# Nanobody replacements against a Pedobacter glyoxalase-domain protein

The target is a glyoxalase/fosfomycin resistance/dioxygenase domain-containing protein from Pedobacter.

Target sequence: MSNVIRYASVYIQNETESISFYTQYLKFTFCENVKLGVDEEWWILRKDERAETGIILIKLSTKALSKSTLILHTHDCILAYCRLREAGATELSTPLYSSLGLSFSFYDPNGNKIMLLEERKYNDLEI

Starting nanobody, numbered sequentially like the target: QVQLVESGGGLVQAGGSLRLSCVVSGSISSDDIMGWYRQAPGKQRELVAAITSEGYILYVDSVKGRFTISKDNAKKTVYLQMNSLKPEDTADYFCNLDRRRRGRGDVWGQGTQVTVSS

Predicted starting complex, target first:
Amino acid sequence: MSNVIRYASVYIQNETESISFYTQYLKFTFCENVKLGVDEEWWILRKDERAETGIILIKLSTKALSKSTLILHTHDCILAYCRLREAGATELSTPLYSSLGLSFSFYDPNGNKIMLLEERKYNDLEI
Amino acid sequence: QVQLVESGGGLVQAGGSLRLSCVVSGSISSDDIMGWYRQAPGKQRELVAAITSEGYILYVDSVKGRFTISKDNAKKTVYLQMNSLKPEDTADYFCNLDRRRRGRGDVWGQGTQVTVSS
Repeated sequence: MSNVIRYASVYIQNETESISFYTQYLKFTFCENVKLGVDEEWWILRKDERAETGIILIKLSTKALSKSTLILHTHDCILAYCRLREAGATELSTPLYSSLGLSFSFYDPNGNKIMLLEERKYNDLEI
Repeated sequence: QVQLVESGGGLVQAGGSLRLSCVVSGSISSDDIMGWYRQAPGKQRELVAAITSEGYILYVDSVKGRFTISKDNAKKTVYLQMNSLKPEDTADYFCNLDRRRRGRGDVWGQGTQVTVSS
């Protein structure tokens, strides 16, 4: 039996504002709202109906919420940066090159960090 | 084989100008992205400016309005004109060729140092 990542989750405070962020800036599709007992509610987002992975926005009614980091794949980090800036996203970090590749970050309305990563191979220098 | 050679760095007073050049030897695809990055001691290498095959040009906010990226396809050369230089622009500057096809990854030059004195 092999386990795979099915959903990543983040805590939210306002579902309308949070869904708008993830659908407008990150192009997720809202799929389903699920109530889990009295104190917990989920909004399930996927890239499309066929996607096997996604993000769950979790609202808890009773406690201060921790902040998380989501690291998302992008095929073109520079283009993503440009498009987010044109769409009005603010506080985008400077794109930085690391051992993982090219990435930048910004924050959702709840203070969760979103990093967009284009993976690159350092060993591809030509001689 | 593809190699990148930067030149044009040096010591300059704040408010001054420098022009960096990056000469590419080897094949360039029309889809490749050329850009300039910089790295100060103890910091990660950060994007400064990039130019795509579609003609889109990106500048990071800290250099917008002061730096200009351009290219000369006949000479296979990319330039970074740096005006109104500030001490915080002090860094090693690297030319980058981002090869979008063939799974080849990036090619980097060895860098050229820019030092801006106050």

Every structure and outcome here is a computational prediction, not a measurement.

## Step 1: Val107→Ile

With Val107→Ile applied to the binder, predicted binding is maintained. Neither side chain at this CDR3 position makes steady contact with the target, so the extra carbon has little to work with. The starting design remains the incumbent.

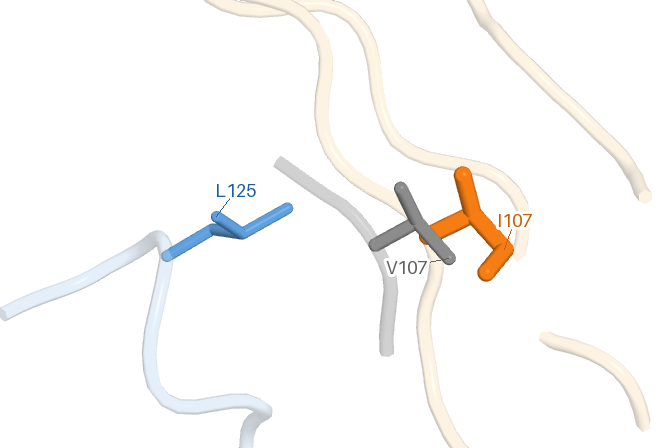
Val107→Ile with target Leu125, showing the old side chain in gray, the new in orange and the target in blue. These views use one predicted model apiece and draw its polar contacts as dashes; the text follows the consensus of the predictions, so the two can differ.

## Step 2: Leu58→Val and Arg104→Ser

Our model suggests that Leu58→Val with Arg104→Ser leaves recognition about the same. In CDR2, valine rests against the target's helical Tyr81 and Cys82, as leucine does. In CDR3, serine gives up the salt bridge to target Glu126, and binder Arg100 loses its hydrogen bond to the target's His75 backbone. Both links look dispensable, and the incumbent stays.

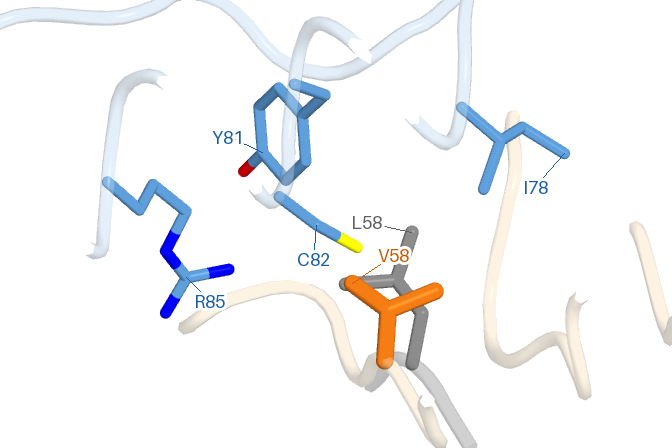
Leu58→Val with target Ile78, Tyr81, Cys82 and Arg85.

## Step 3: Arg99→Met and Val107→Ala

Changing Arg99→Met and Val107→Ala together loosens the predicted hold, and we drop both. The nanobody can no longer be placed reliably. Methionine cannot reproduce Arg99's salt bridge to target Glu126, while trimming Val107, which has no steady target contact, might unsettle CDR3 itself. Either could be responsible.

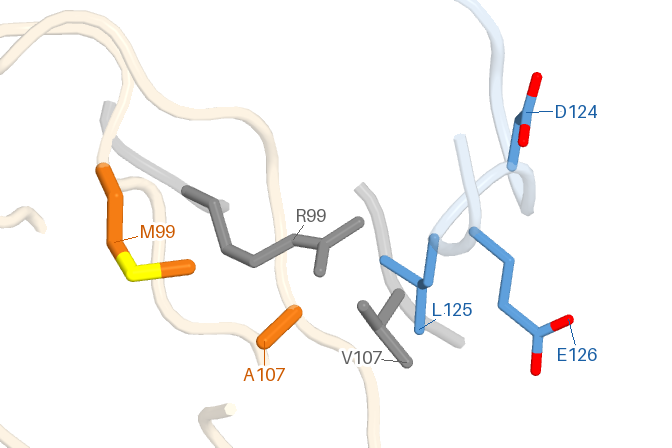
Arg99→Met and Val107→Ala with target Asp124, Leu125 and Glu126.

## Step 4: Ala50→Met

Ala50→Met is expected to lower affinity and is not kept. The CDR2 alanine lies against target Ile78, whereas the methionine variant finds no convincing pose. Both residues are hydrophobic, so I suspect there is too little room for a long side chain.

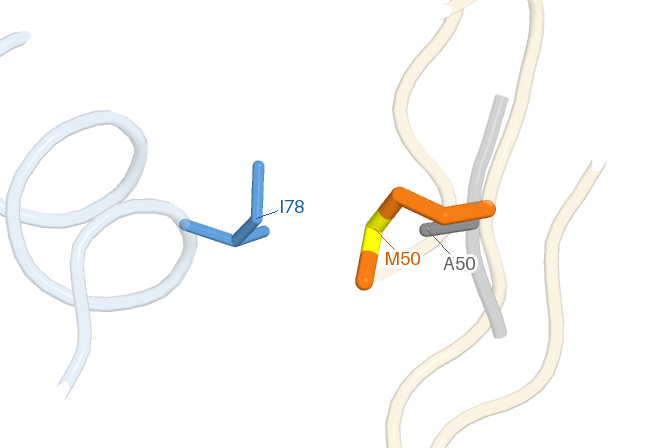
Ala50→Met with target Ile78.

## Step 5: Arg99→His and Gly103→Ala

Arg99→His with Gly103→Ala amounts to a predicted setback, so the incumbent stands. Again the placement becomes uncertain. Histidine is short and mostly neutral, a poor substitute in the salt bridge to target Glu126. Gly103 has no steady target contact, but alanine could restrict CDR3, so we cannot blame position 99 alone.

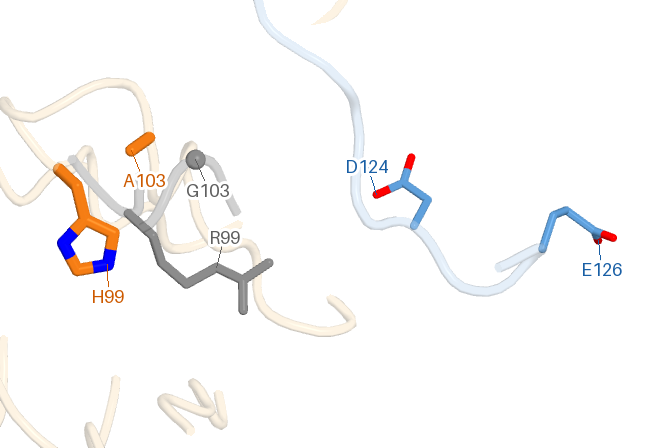
Arg99→His and Gly103→Ala with target Asp124 and Glu126.

## Step 6: Leu58→Val and Tyr59→Asn

With Leu58→Val and Tyr59→Asn applied, predicted binding is enhanced, giving a new incumbent. Locally little changes: Val58 still meets target Tyr81 and Cys82, and Asn59 keeps the backbone hydrogen bond to target Arg85.

The differences appear in CDR3. Binder Arg101 gains a salt bridge to target Asp76, and binder Arg100 leaves the target's His75 backbone and settles against its Arg120, while binder Asp106 loses some contact with that arginine. A subtle reseating may explain the gain, but neither replacement is tested alone.

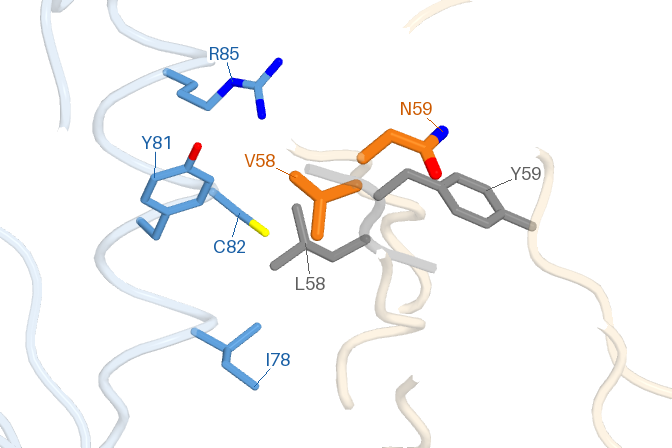
Leu58→Val and Tyr59→Asn with target Ile78, Tyr81, Cys82 and Arg85.

## Step 7: Ala50→Pro and Gly103→His

Our model suggests that Ala50→Pro with Gly103→His hinders recognition, and both are discarded. No dependable complex emerges. Proline may distort the backbone that holds position 50 against target Ile78, though a contribution from histidine, replacing a glycine with no steady target contact, cannot be excluded.

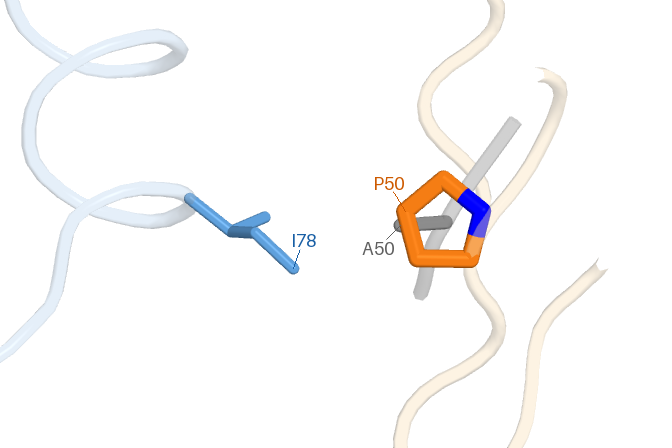
Ala50→Pro with target Ile78.

## Step 8: Glu54→Gly and Arg104→Ser

Changing Glu54→Gly and Arg104→Ser makes the predicted hold neither tighter nor looser. Glu54 in CDR2 only grazes target Leu79 and Arg83, and Arg104 has no steady partner in this incumbent, so little is lost when neither new residue engages. Binder Val60 picks up contact with target Thr94, but the pair is not retained.

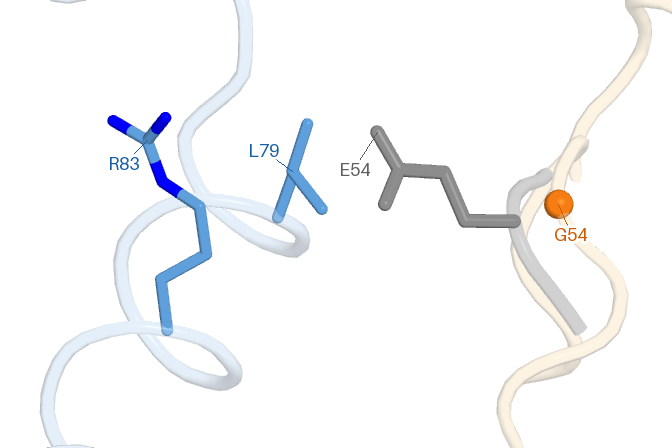
Glu54→Gly with target Leu79 and Arg83.

## Step 9: Val58→Leu and Arg100→Lys

Val58→Leu with Arg100→Lys is expected to leave affinity intact, and the incumbent stays. Leucine covers target Tyr81 and Cys82 as valine does. Lysine trades arginine's hydrogen bond to the target's Glu119 backbone for salt bridges to its Asp76 and Glu118, yet remains near its positive Arg120. The exchange seems roughly even.

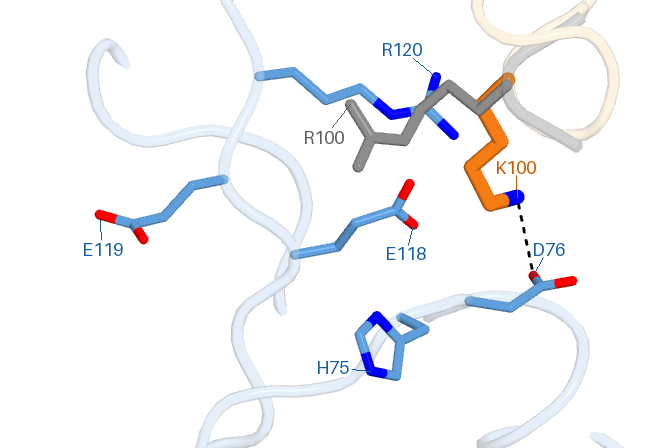
Arg100→Lys with target His75, Asp76, Glu118, Glu119 and Arg120.

## Step 10: Ile33→Asp and Asn59→Phe

Ile33→Asp with Asn59→Phe is a predicted setback, and we keep neither. Ile33 in CDR1 lightly brushes target Asp76 and Ile78; aspartate puts a probably unwelcome negative charge beside that Asp76. Phe59 loses the backbone hydrogen bond to target Arg85.

The pose shifts, bringing binder Tyr56 onto target Leu79, Cys82 and Arg83, while binder Glu46 leaves target Thr94 and binder Arg100 leaves target Arg120. Tyrosine at 59 supports the Arg85 bond, so an aromatic ring alone is an unlikely explanation.

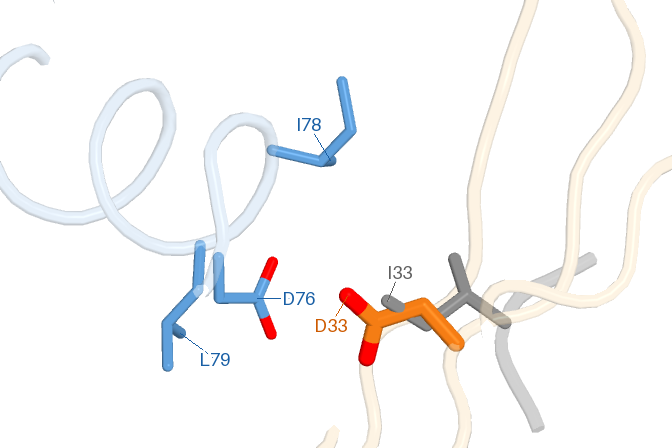
Ile33→Asp with target Asp76, Ile78 and Leu79.

## Step 11: Ser53→Thr

With Ser53→Thr applied, predicted binding is maintained. Neither CDR2 residue steadily engages the target. In the framework, binder Val60 gains contact with target Thr94 and binder Glu46 loses it with target Leu96, apparently to little net effect. The incumbent stands.

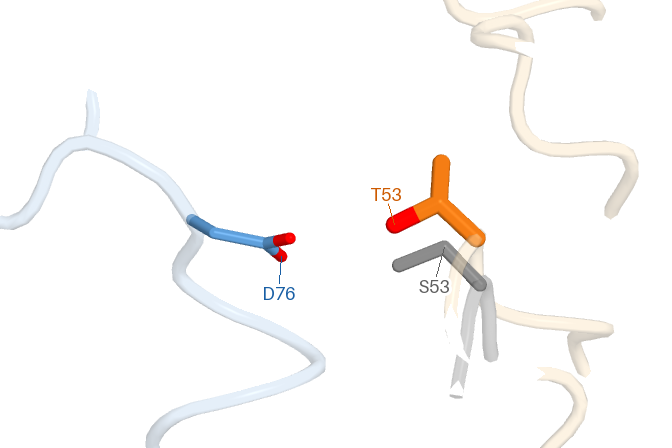
Ser53→Thr with target Asp76.

## Step 12: Arg100→Lys and Gly103→Arg

Our model suggests that Arg100→Lys with Gly103→Arg enhances recognition, and this becomes the incumbent. Lys100 gives up the hydrogen bond to the target's Glu119 backbone and pairs with its Glu118, still close to its Arg120. Arg103, like glycine, finds no steady partner. Binder Val60 meets target Thr94, while binder Arg101 loses its salt bridge to target Asp76.

The contacts do not clearly explain the gain. Lys100 brings none alongside Leu58 in step 9, so I would credit only the combination.

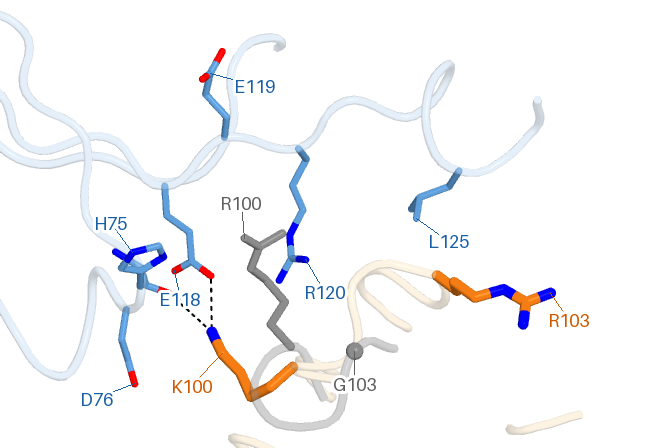
Arg100→Lys and Gly103→Arg with target His75, Asp76, Glu118 and Arg120.

## Step 13: Asp106→Phe

Changing Asp106→Phe leaves the predicted hold much the same, and we keep aspartate. It hydrogen-bonds to target Tyr97 and forms a salt bridge with target Arg120; phenylalanine lies against both, perhaps offsetting the lost polar bonds with ring contacts. Meanwhile, binder Tyr37 switches from target Tyr97 to Leu102, binder Lys100 touches target Asp76, and binder Ala50 slips off target Ile78.

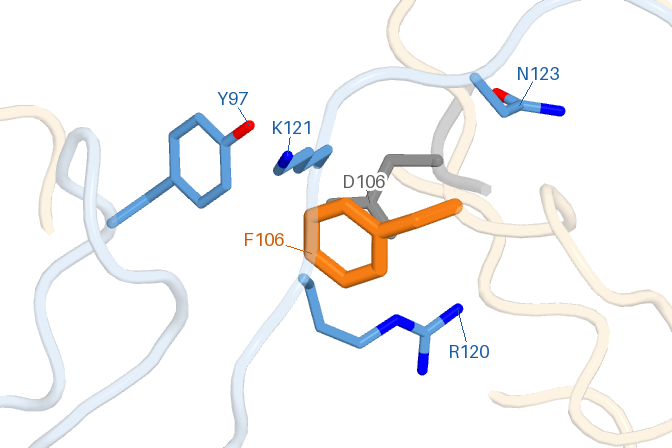
Asp106→Phe with target Tyr97, Arg120, Lys121 and Asn123.

## Step 14: Thr52→Met

Thr52→Met is expected to leave affinity intact and is not adopted. Threonine in CDR2 only skims the target helix, whereas methionine settles onto its hydrophobic Ile78 and Leu79. Binder Lys100 and Arg101 also engage the target's acidic patch more closely. However, binder Glu54 loses contact with target Leu79 and its salt bridge to target Arg83, which may cancel the benefit.

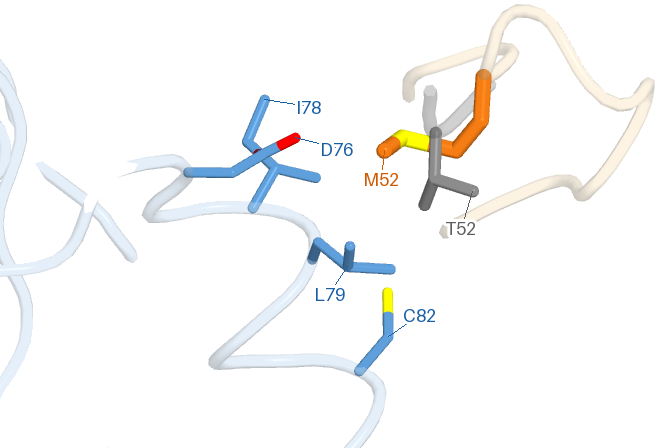
Thr52→Met with target Asp76, Ile78, Leu79 and Cys82.

## Step 15: Asp98→Asn

Asp98→Asn is a predicted improvement and gives a new incumbent. The CDR3 aspartate forms a salt bridge with target Arg120, but also sits near the target's negative Glu118. Asparagine is similar in size, neutral, and able both to donate and to accept hydrogen bonds, which it makes with target Tyr97, Glu118 and Arg120.

Binder Arg99 adds a backbone hydrogen bond to target Arg120, though binder Ala50 eases away from target Ile78. Turning a repulsion into a hydrogen bond seems worth more here than the salt bridge.

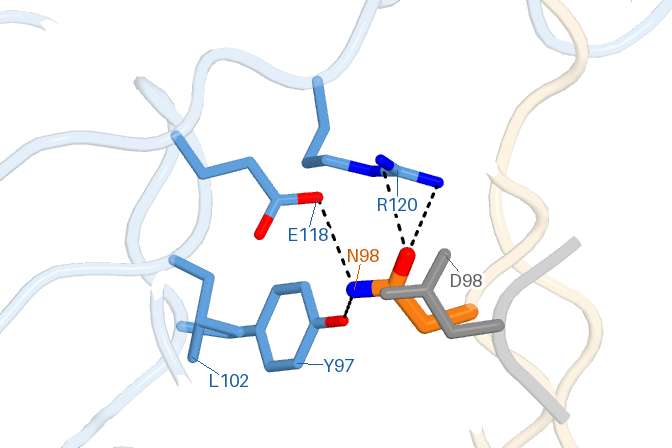
Asp98→Asn with target Tyr97, Leu102, Glu118 and Arg120.

## Step 16: Ala50→Val and Gly105→Asp

With Ala50→Val and Gly105→Asp applied, predicted binding is reduced, so neither is kept. Each looks useful locally: valine makes fuller contact with target Ile78, and Asp105 forms a backbone hydrogen bond to target Arg120, which glycine only brushes. But binder Leu47 loses target Ile78, and binder Asn98 loses its bond to target Glu118. The new contacts may come at the expense of better ones.

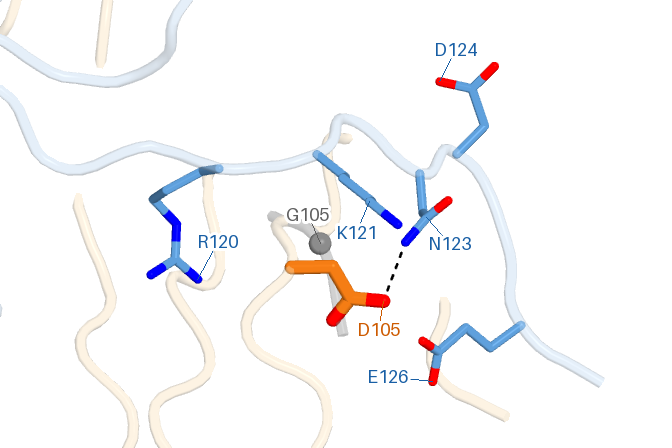
Gly105→Asp with target Arg120, Lys121, Asp124 and Glu126.

## Step 17: Ala50→Lys and Arg99→Glu

Our model suggests that Ala50→Lys with Arg99→Glu severely hinders recognition, and the incumbent stays. No credible pose remains. Lysine brings length and charge beside the target's hydrophobic Ile78. Glutamate reverses the charge of a residue whose backbone bonds to target Arg120, near the target's acidic tail. Either could be damaging.

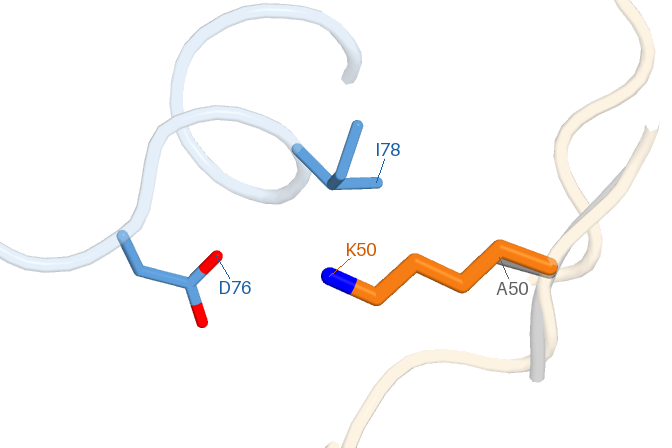
Ala50→Lys with target Asp76 and Ile78.

## Step 18: Arg104→Lys

Changing Arg104→Lys leaves the predicted hold neither tighter nor looser. Arginine grazes target Asp124 and Glu126, and lysine merely grazes target Arg120, as fits a peripheral position. Binder Gln44 loses contact with target Leu96 at no evident cost. We keep arginine.

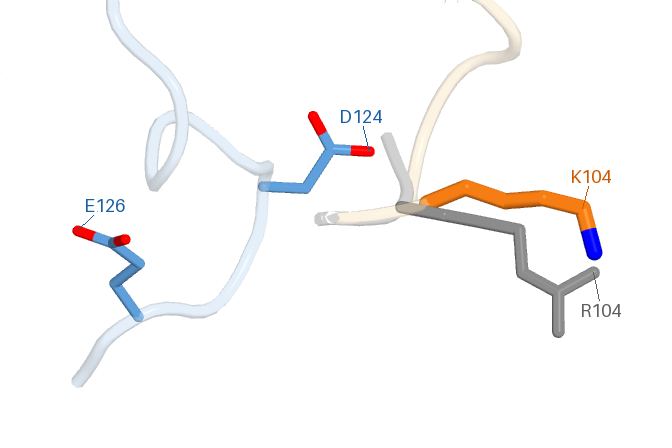
Arg104→Lys with target Asp124 and Glu126.

## The final design

The best design is the incumbent from step 15, carrying Leu58→Val, Tyr59→Asn, Asp98→Asn, Arg100→Lys and Gly103→Arg. It is predicted to bind far better than the start, with moderate confidence in the interface.

Final sequence: QVQLVESGGGLVQAGGSLRLSCVVSGSISSDDIMGWYRQAPGKQRELVAAITSEGYIVNVDSVKGRFTISKDNAKKTVYLQMNSLKPEDTADYFCNLNRKRRRRGDVWGQGTQVTVSS

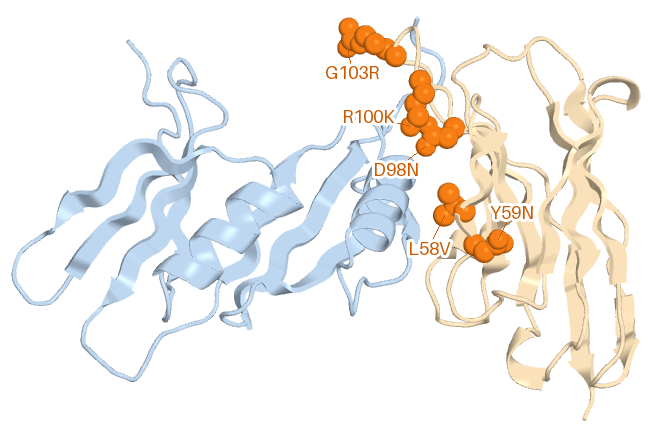
The whole final complex, with the target in pale blue, the binder in pale orange and the changed side chains as orange spheres.

## What this target wants

The predictions favor a binder that uses its framework as well as its loops. Binder Arg45 and Leu47 pair backbone to backbone with target Tyr97 and Pro95, while binder Tyr37 and Trp108 provide aromatic contacts with that tyrosine. These positions are never varied, so their importance is inferred from the structures.

Along the target helix, the models favor an aliphatic residue at binder position 58, valine or leucine, against Tyr81 and Cys82. Target Arg85 bonds to the backbone of binder Asn59 and pairs with binder Asp61, and target Glu86 hydrogen-bonds to binder Tyr56. Binder position 50, facing target Ile78, is best left as alanine: every variant that changes it fares worse, although only methionine is tested alone.

In CDR3, the clearest preference is a neutral amide at 98, bridging target Tyr97, Glu118 and Arg120. A positive side chain at binder position 100 suits target Asp76 and Glu118, with lysine favored in combination with Arg103. Binder position 106 accepts aspartate or phenylalanine, and 53, 54 and 104 appear permissive.

The predictions argue against bulk at binder position 50 and negative charge at 98. More tentatively, since these changes come in pairs, they discourage an acid at 33 or 105 and any loss of Arg99.